# Substitutions in a nanobody against Fulvivirga phosphoribosylpyrophosphate synthetase

The target is phosphoribosylpyrophosphate synthetase from Fulvivirga: MAIHNLKPMSEVMEDLKNEGYATDFNFRNNELHNDDNGKVFKPAEVTVKEEYRFEGETNPGDSNILYVIETTSGDKGILINAYGADADVDLEEFLKGAQHEDHEYKS

The starting nanobody, numbered sequentially along its chain: EVQLVESGGGLVQPGGSLRLSCAASGRSIILIVMAWYRQAPGKGRELVAGITLLGSTKYADSVKGRFTISRDNAKNTLYLQMNSLRPEDTAVYYCAAQAAGKYNGGISDIDAYYYWGQGTLVTVSS

The two are predicted to dock like this:
């Protein structure tokens, strides 16, 4: 679920941190990393809870997506990607294999 | 383009202090990791300190307890407070960043830093 958000990203990150999403996740080598504790996750171990999009002020191609993530081990945090021309396509493929918390069967 | 511009370098006596700043401008791509590197004459670049968006930090052993890295995400600015400076801290200090959408190798992976500033000279001398 993508959310077109009017709040500044710093405010969104602070709200998420207060809700327990305090880990900076990093993506590399086709795996999700929590560099604070050294844990590494495959797609099946990852749930995307929400997505926030932030548009670039000077160039729409500078937009970013913030993913709110929980892991099967209980780690809670965020992951940032660019979207558009600068998107990390390997991360997009990784996230296709992850669980997504949304309402796609409700209407 | 993201541009990184360092400031705050200069000449200081041993035991003194300096505060470096690095302003990021241009494209509004998120800088997931920012760091200070330094290069002394005749040596390679080495990590001084790095910091993530949520504030996790790493320091070179040679600067622990003397240097403090911080960032202001709202201003897109990185800082390095350098205390108890020693002659061996003399170097050109570079601001560097890893960006969303690029390879992210963690704080210590110099090859993951896609953006680099021009450097600011710090000279610690009597």
């Amino acid at each position: 679920m993508a959310i077109h958000n009017l709040k500044p990203m710093s405010e969104v990150m602070e709200d998420l941190k207060n809700e327990g999403y305090a880990t900076d996740f990093n993506f590399r080598n086709n795996e999700l990393h929590n560099d604070d504790n050294g844990k590494v996750f495959k797609p099946a171990e990852v749930t995307v809870k929400e997505e926030y999009r932030f548009e670039g002020e000077t160039n729409p191609g500078d937009s970013n997506i913030l993913y709110v993530i929980e892991t099967t081990s209980g780690d809670k945090g965020i992951l940032i990607n660019a979207y558009g021309a600068d998107a990390d396509v390997d991360l997009e493929e990784f996230l296709k294999g992850a669980q997504h918390e949304d309402h796609e069967y409700k209407s | 383009e993201v541009q990184l511009v360092e400031s705050g370098g200069g000449l200081v006596q041993p035991g003194g202090s300096l505060r470096l700043s690095c302003a990021a401008s241009g494209r509004s791509i998120i800088l997931i990791v920012m760091a200070w590197y330094r290069q002394a004459p005749g040596k390679g670049r080495e990590l001084v300190a790095g910091i993530t968006l949520l504030g996790s930090t790493k320091y070179a052993d040679s600067v622990k307890g003397r240097f403090t890295i911080s960032r202001d995400n709202a201003k897109n600015t990185l800082y390095l407070q350098m205390n108890s400076l020693r002659p061996e801290d003399t170097a050109v200090y570079y601001c560097a960043a890893q960006a969303a959408g690029k390879y992210n190798g963690g704080i210590s992976d110099i090859d993951a830093y896609y953006y680099w500033g021009q450097g600011t000279l710090v000279t610690v001398s009597s």

Every structure and every verdict on binding here comes from computation rather than experiment.

Round 1. Binder I30 rests against target M9, N64 and I80, and binder K102 forms a salt bridge with target D86. What does I30G + K102R do? Result: The variant is a poorer predicted binder, so the starting design remains the current lead. No reliable pose emerges. Arginine preserves the charge, making the loss of isoleucine's hydrophobic side chain the likelier cause.

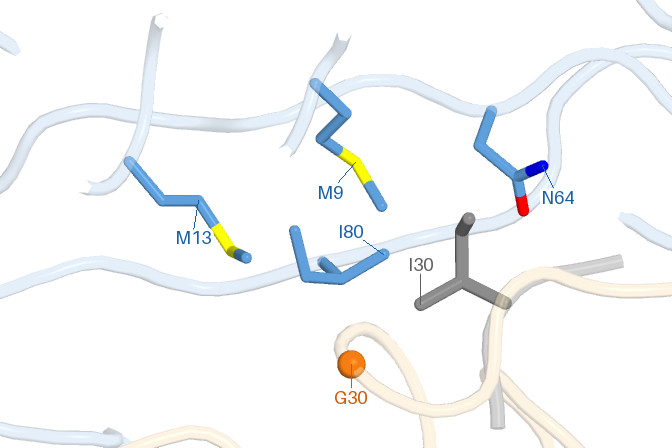
I30G is overlaid on the earlier pose near target M9, N64 and I80, with the old side chain gray, the new residue orange and the target blue. In every panel, a dashed line is a polar contact in that particular model; the text follows the consensus of the predictions, so the two can differ.

Round 2. Binder L53 contacts target M13, while binder N104 only grazes target N26, F27 and R28. How does L53I + N104T fare? Result: This is a better predicted binder and becomes the current lead. The pose shifts: I53 keeps target M13, adds I78 and makes a backbone hydrogen bond to D24, while binder L31 reaches target M9. T104 still makes little contact, so improved hydrophobic packing may explain the gain, though neither substitution is tested alone.

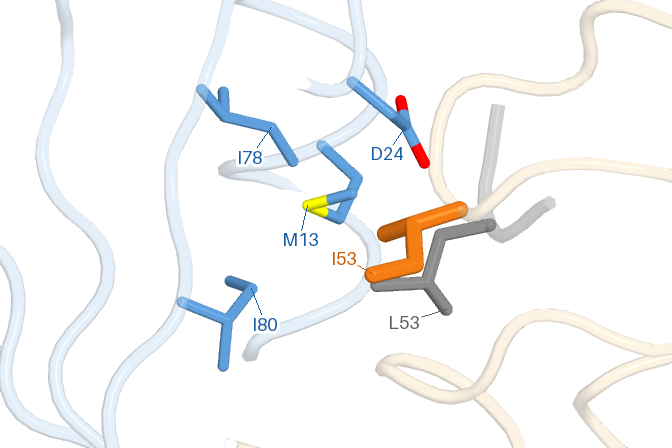
L53I is shown with target M13, D24, I78 and I80.

Round 3. Binder S28 has no stable partner, and T104 lightly brushes target N26, F27 and R28. What follows from S28R + T104Y? Result: The pair gives a far poorer predicted binder. Without a dependable pose, contacts cannot explain it, although either larger side chain might crowd the interface.

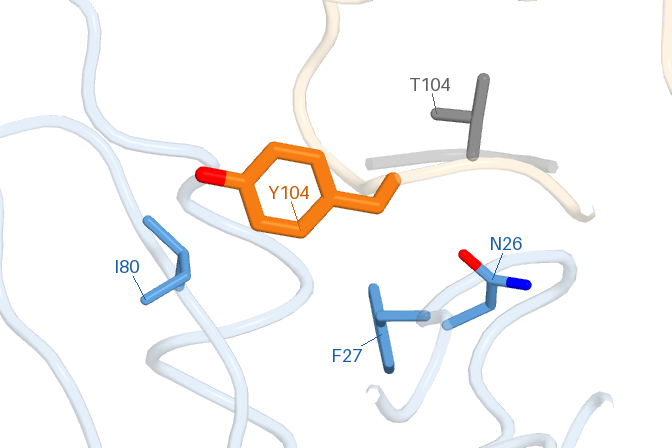
T104Y is overlaid on the earlier pose beside target N26, F27 and I80.

Round 4. Binder S56 skims target A22, while binder Y103 lies against target D24, F25 and N26 and pairs backbones with F27. How does S56W + Y103Q compare? Result: It is a poorer predicted binder. W56 contacts target K17 and A22 and bonds to Y21's backbone, but Q103 retains only N26, and binder L54 loses its backbone bond to target D24. The losses apparently outweigh the tryptophan's new contacts.

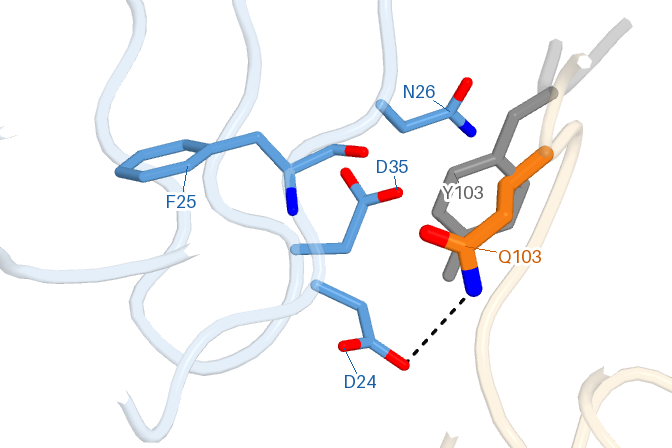
Y103Q appears with target D24, F25, N26 and D35.

Round 5. Binder I30 sits against target M9, S10 and M13, and binder G105's backbone bonds to target N26. What happens with I30N + G105S? Result: The design becomes a far poorer predicted binder. In a shifted pose, N30 hardly reaches the target helix, and S105 bonds to target F25 instead. A polar amide probably suits the methionines badly, though serine may also redirect CDR3.

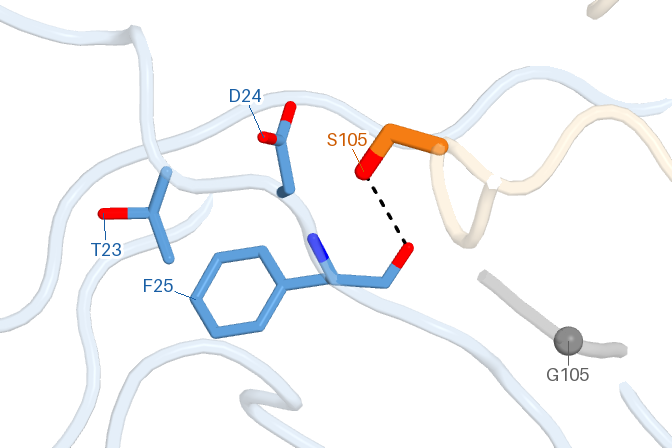
G105S is shown near target T23, D24 and F25, with the old binder overlaid on the new pose.

Round 6. Binder T52 touches target D24, and binder K102 now lacks a steady contact. What is the effect of T52R + K102R? Result: A poorer predicted binder emerges. R52 forms a salt bridge with target D24 and R102 meets target D86, but binder L54's backbone bond to D24 disappears. Pairing charges may not compensate for unseating the CDR2 backbone.

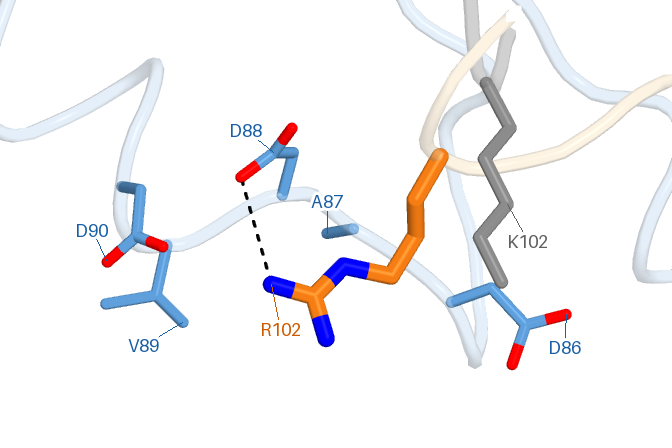
K102R is drawn with target D86, D88 and D90.

Round 7. Binder R27 hydrogen-bonds to target N64 and the D62 backbone, while binder I32 makes no lasting contact. Where does R27N + I32L land? Result: The variant is a better predicted binder and takes over as the current lead. N27 bonds to target D62 and the G61 backbone, and binder S28 and L31 also engage D62. L32 still has no steady partner, so either substitution might help by adjusting how CDR1 sits.

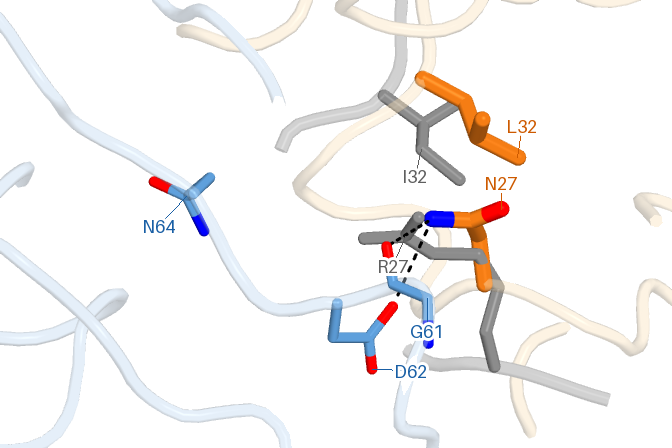
R27N + I32L is shown with target G61, D62 and N64.

Round 8. Binder I30 contacts target M9 and M13, and binder T104 bonds to the backbone of target F27. What comes of I30P + T104N? Result: This one is a poorer predicted binder. P30 keeps target M9 but trades M13 for N64 and I80, and N104 engages target N26 and R28. Binder L31 loses target M9 and D62, suggesting that proline's constrained backbone distorts CDR1.

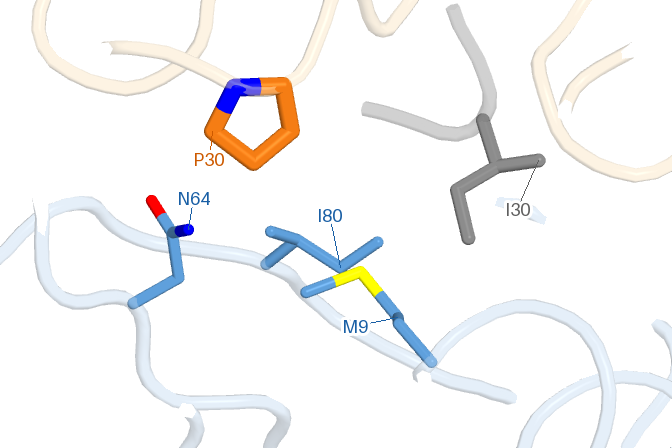
I30P appears near target M9, N64 and I80, with the old binder overlaid on the new pose.

Round 9. Binder N27 bonds to target G61 and D62, while binder V33 has no consistent contact. How does N27R + V33I perform? Result: It yields a better predicted binder, now the current lead. R27 gives up those bonds and I33 merely grazes target N26, but binder G101 gains a backbone pairing with target I80. With arginine restored, only I32L + V33I separates this design from the round 2 lead, so that pair helps, perhaps by supporting the loops.

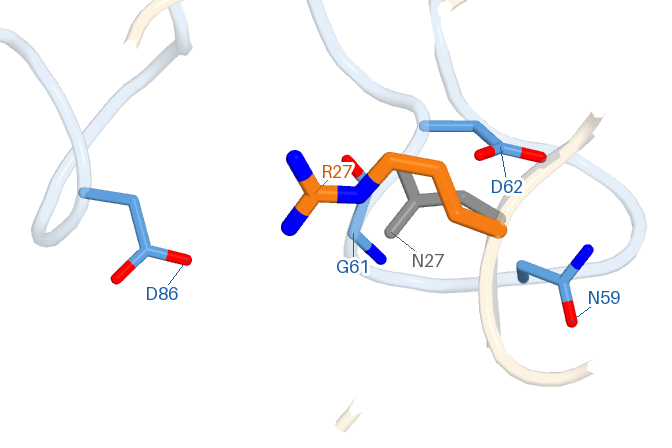
N27R is drawn beside target N59, G61, D62 and D86.

Round 10. Binder I30 leans on target M9 and M13, and binder G101 pairs backbones with target I80. What does I30Y + G101S bring? Result: The outcome is a far poorer predicted binder. Y30 keeps only M9, and S101 touches target N81 and A82 but loses the backbone bond. Both sites may be too tight for larger residues.

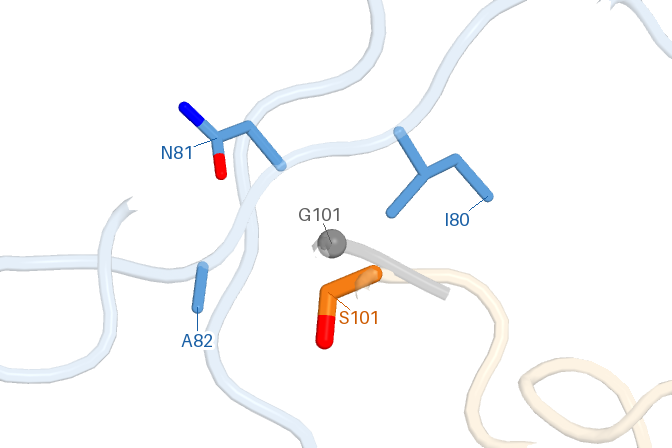
G101S is shown with target I80, N81 and A82.

Round 11. Binder S28's backbone bonds to target D62. Binder L54 nestles among target M13, K17, A22, D24 and I78, with backbone bonds to K17 and D24. How does S28N + L54N fare? Result: It is a far poorer predicted binder, with no trustworthy pose. Asparagine resembles leucine in size, so placing a polar group in this partly hydrophobic pocket is a plausible cause.

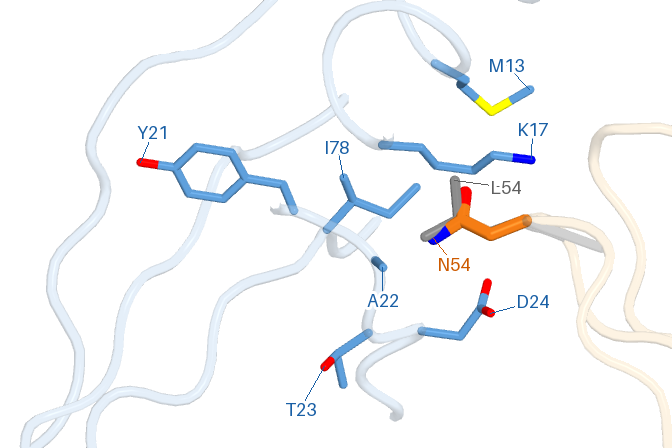
L54N is overlaid on the earlier pose among target M13, K17, A22, D24 and I78.

Round 12. Binder S56 brushes target A22 and D24, while binder T104 hydrogen-bonds to target N26 and, through its backbone, to F27 and R28. What happens with S56R + T104N? Result: Together they make a far poorer predicted binder. R56 finds a salt bridge with target D36, but N104 holds none of threonine's bonds. Loosening from that target strand probably costs more than the charge pair returns.

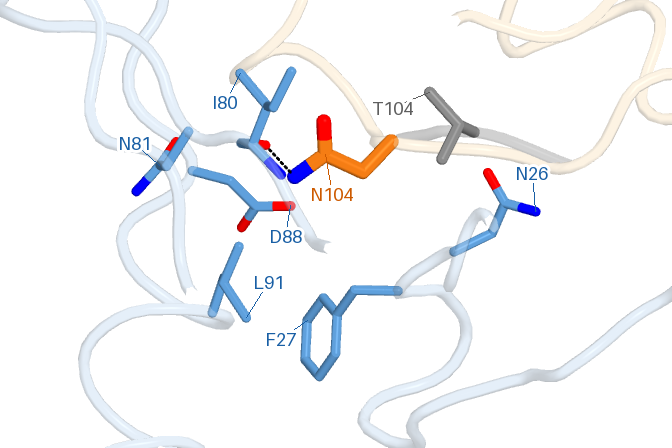
T104N appears with target N26, F27, I80 and N81.

Round 13. Binder Y103 lies against target R28, and binder T104 bonds along target N26 to R28. What does Y103M + T104W do? Result: The variant is a far poorer predicted binder. M103 has no stable contact, W104 simply rests on target N26, and binder G101 loses its bond to target I80. Tryptophan's bulk may pry CDR3 away.

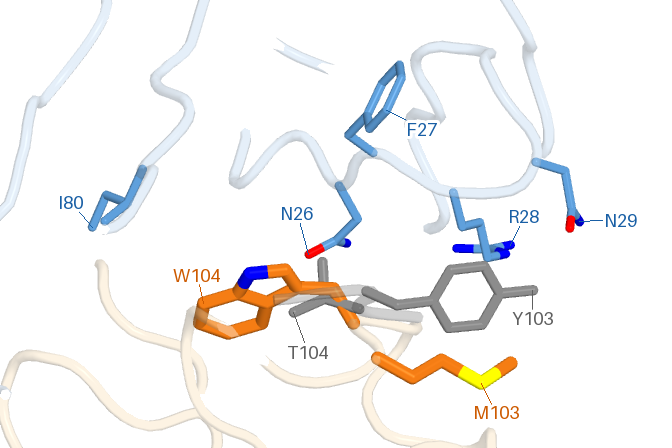
Y103M + T104W is drawn with target N26, F27, R28 and I80.

Round 14. Binder R27 skims target N59, G61, D62 and D86, and binder G106's backbone bonds to target D35. How does R27N + G106K compare? Result: A far poorer predicted binder results. N27 again bonds to target G61 and D62, while K106 touches D35 without the backbone bond. Since R27N accompanies an improvement in round 7, suspicion falls on replacing the flexible glycine.

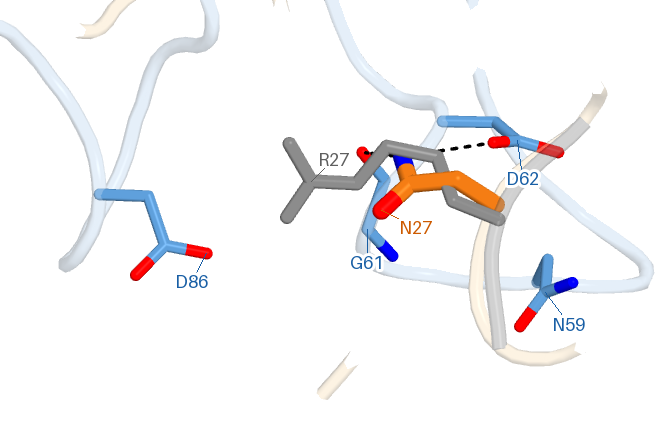
R27N is shown beside target N59, G61, D62 and D86.

Round 15. Binder L54 occupies the pocket by target M13 and I78, and binder T104 holds target N26 to R28. What follows from L54F + T104K? Result: This too is a far poorer predicted binder. Its pose is too uncertain to show why, but phenylalanine may overfill the pocket, or the long, charged lysine may fit badly against the strand.

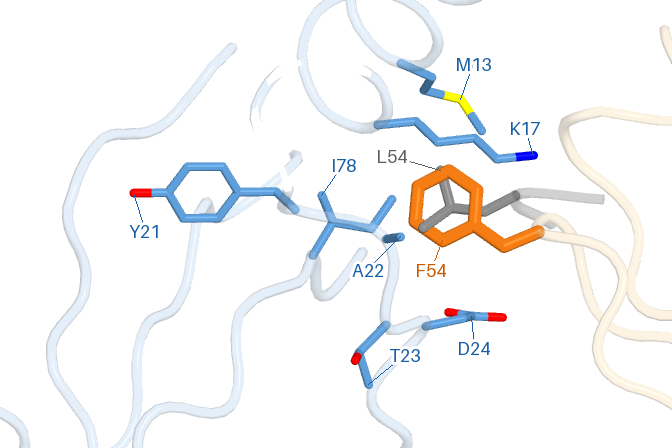
L54F appears among target M13, K17, A22, D24 and I78.

Round 16. Binder Y103 contacts target R28, next to binder T104's bonds with the same strand. Where does Y103R + T104N land? Result: The variant is about as good a predicted binder as the current lead, which stays. R103 makes only glancing contacts, while N104 keeps the backbone bonds to target F27 and R28. Those bonds may matter more than the tyrosine ring.

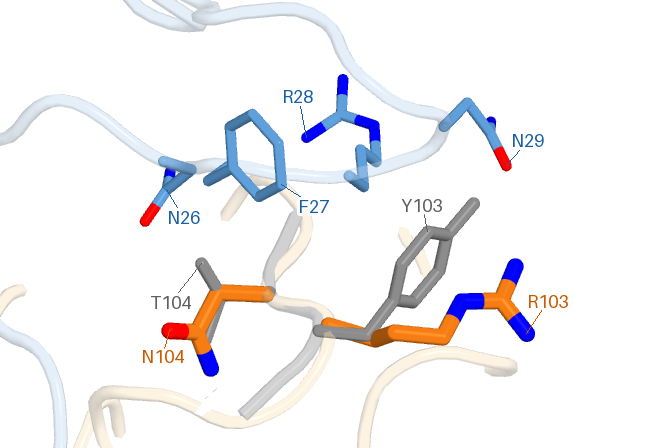
Y103R + T104N is shown with target N26, F27, R28 and N29.

Round 17. Binder I33 grazes target N26, and binder G106 bonds through its backbone to target D35. What is the effect of I33S + G106T? Result: The pair produces a far poorer predicted binder. S33 has no steady contact, T106 loses the D35 bond, and binder L54 slips from target M13 and K17. Less hydrophobic support at 33 or a stiffer backbone at 106 could be responsible.

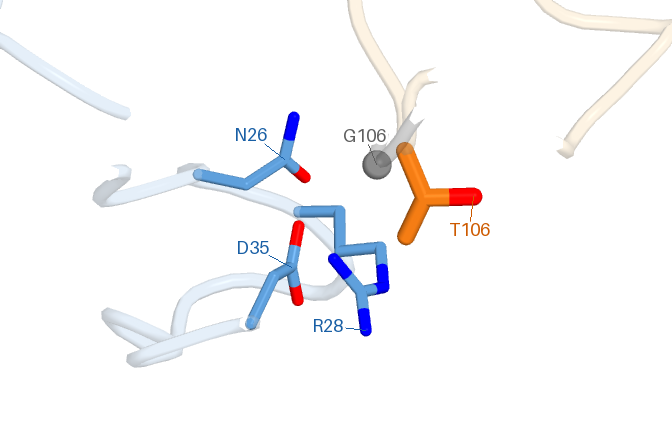
G106T is drawn with target N26, R28 and D35.

Round 18. Binder R27 lies loosely near target G61 and D62, while binder I53 contacts target I80 and makes a backbone bond to D24. How does R27K + I53W perform? Result: It is a poorer predicted binder. K27 bonds to target G61's backbone, and W53 keeps I80 but loses the D24 bond. Binder L31 and G101 both lose target I80, suggesting that the large ring crowds them.

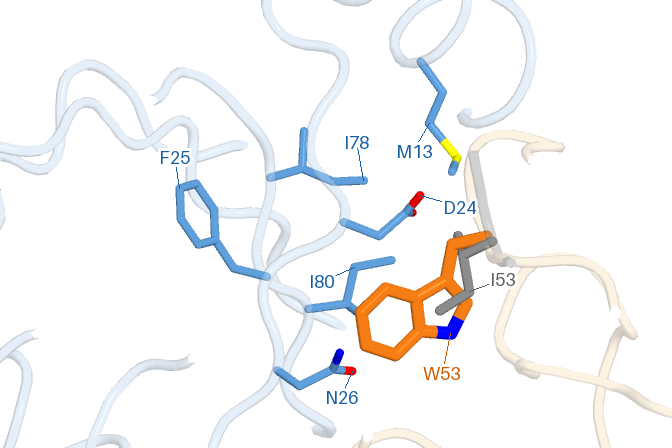
I53W appears with target M13, D24, I78 and I80.

Round 19. Binder K102 brushes target F27, D86 and D88, and binder T104 bonds to target N26, F27 and R28. What comes of K102R + T104N? Result: The design is a poorer predicted binder. R102 finds no stable partner, N104 loses its bonds to N26 and F27, and binder G101, G105 and G106 lose their backbone bonds. CDR3 seems to loosen as a whole.

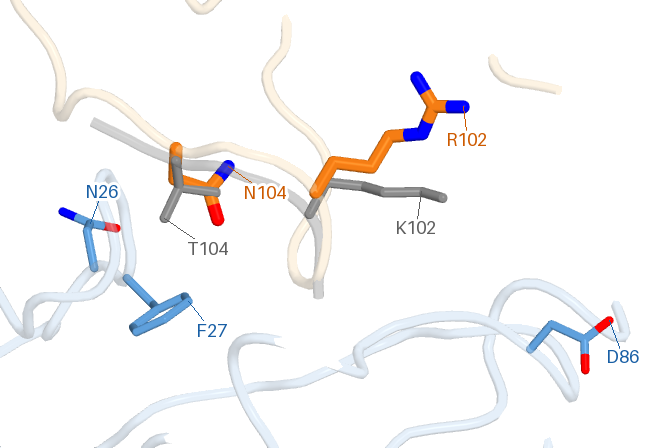
K102R + T104N is shown with target N26, F27 and D86.

The best design overall is the round 9 lead, which carries I32L + V33I + L53I + N104T and is a far better predicted binder than the start, with a confidently modelled interface: EVQLVESGGGLVQPGGSLRLSCAASGRSIILLIMAWYRQAPGKGRELVAGITILGSTKYADSVKGRFTISRDNAKNTLYLQMNSLRPEDTAVYYCAAQAAGKYTGGISDIDAYYYWGQGTLVTVSS

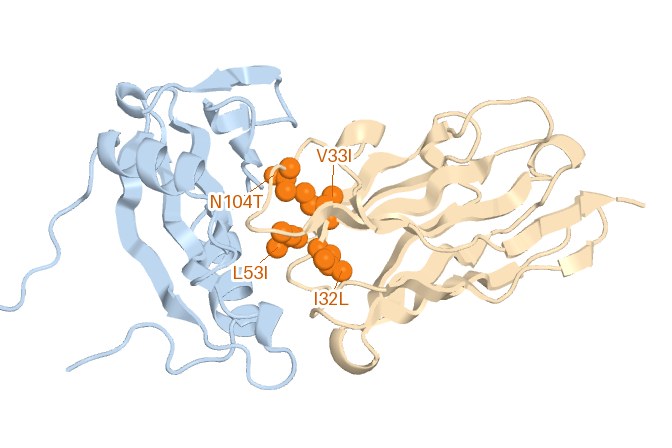
The whole final complex shows the target in pale blue, the binder in pale orange and the side chains that differ from the start as orange spheres.

The predictions favor medium-sized aliphatic side chains on this target's hydrophobic surface: binder I30 and L31 around target M9, M13 and I80, binder I53 against target I80, and binder L54 in the pocket by target M13, A22 and I78. Binder L32 and I33 help as a pair, probably indirectly, while position 27 accommodates arginine or asparagine.

They also favor compact residues that preserve hydrogen bonds, especially through the backbone. Binder T52, I53 and L54 hold target D24, and binder S28 holds target D62. In CDR3, T104 follows target N26 to R28, with asparagine only sometimes tolerated, and binder glycines 101, 105 and 106 bond to target I80, N26 and D35, respectively.

Because substitutions come in pairs, individual blame remains an inference. Still, the predictions argue against glycine, proline, polar or aromatic residues at binder position 30, polar residues at 54, bulk at 53, 54 or 104, replacing those CDR3 glycines, and adding salt bridges at the expense of backbone bonds.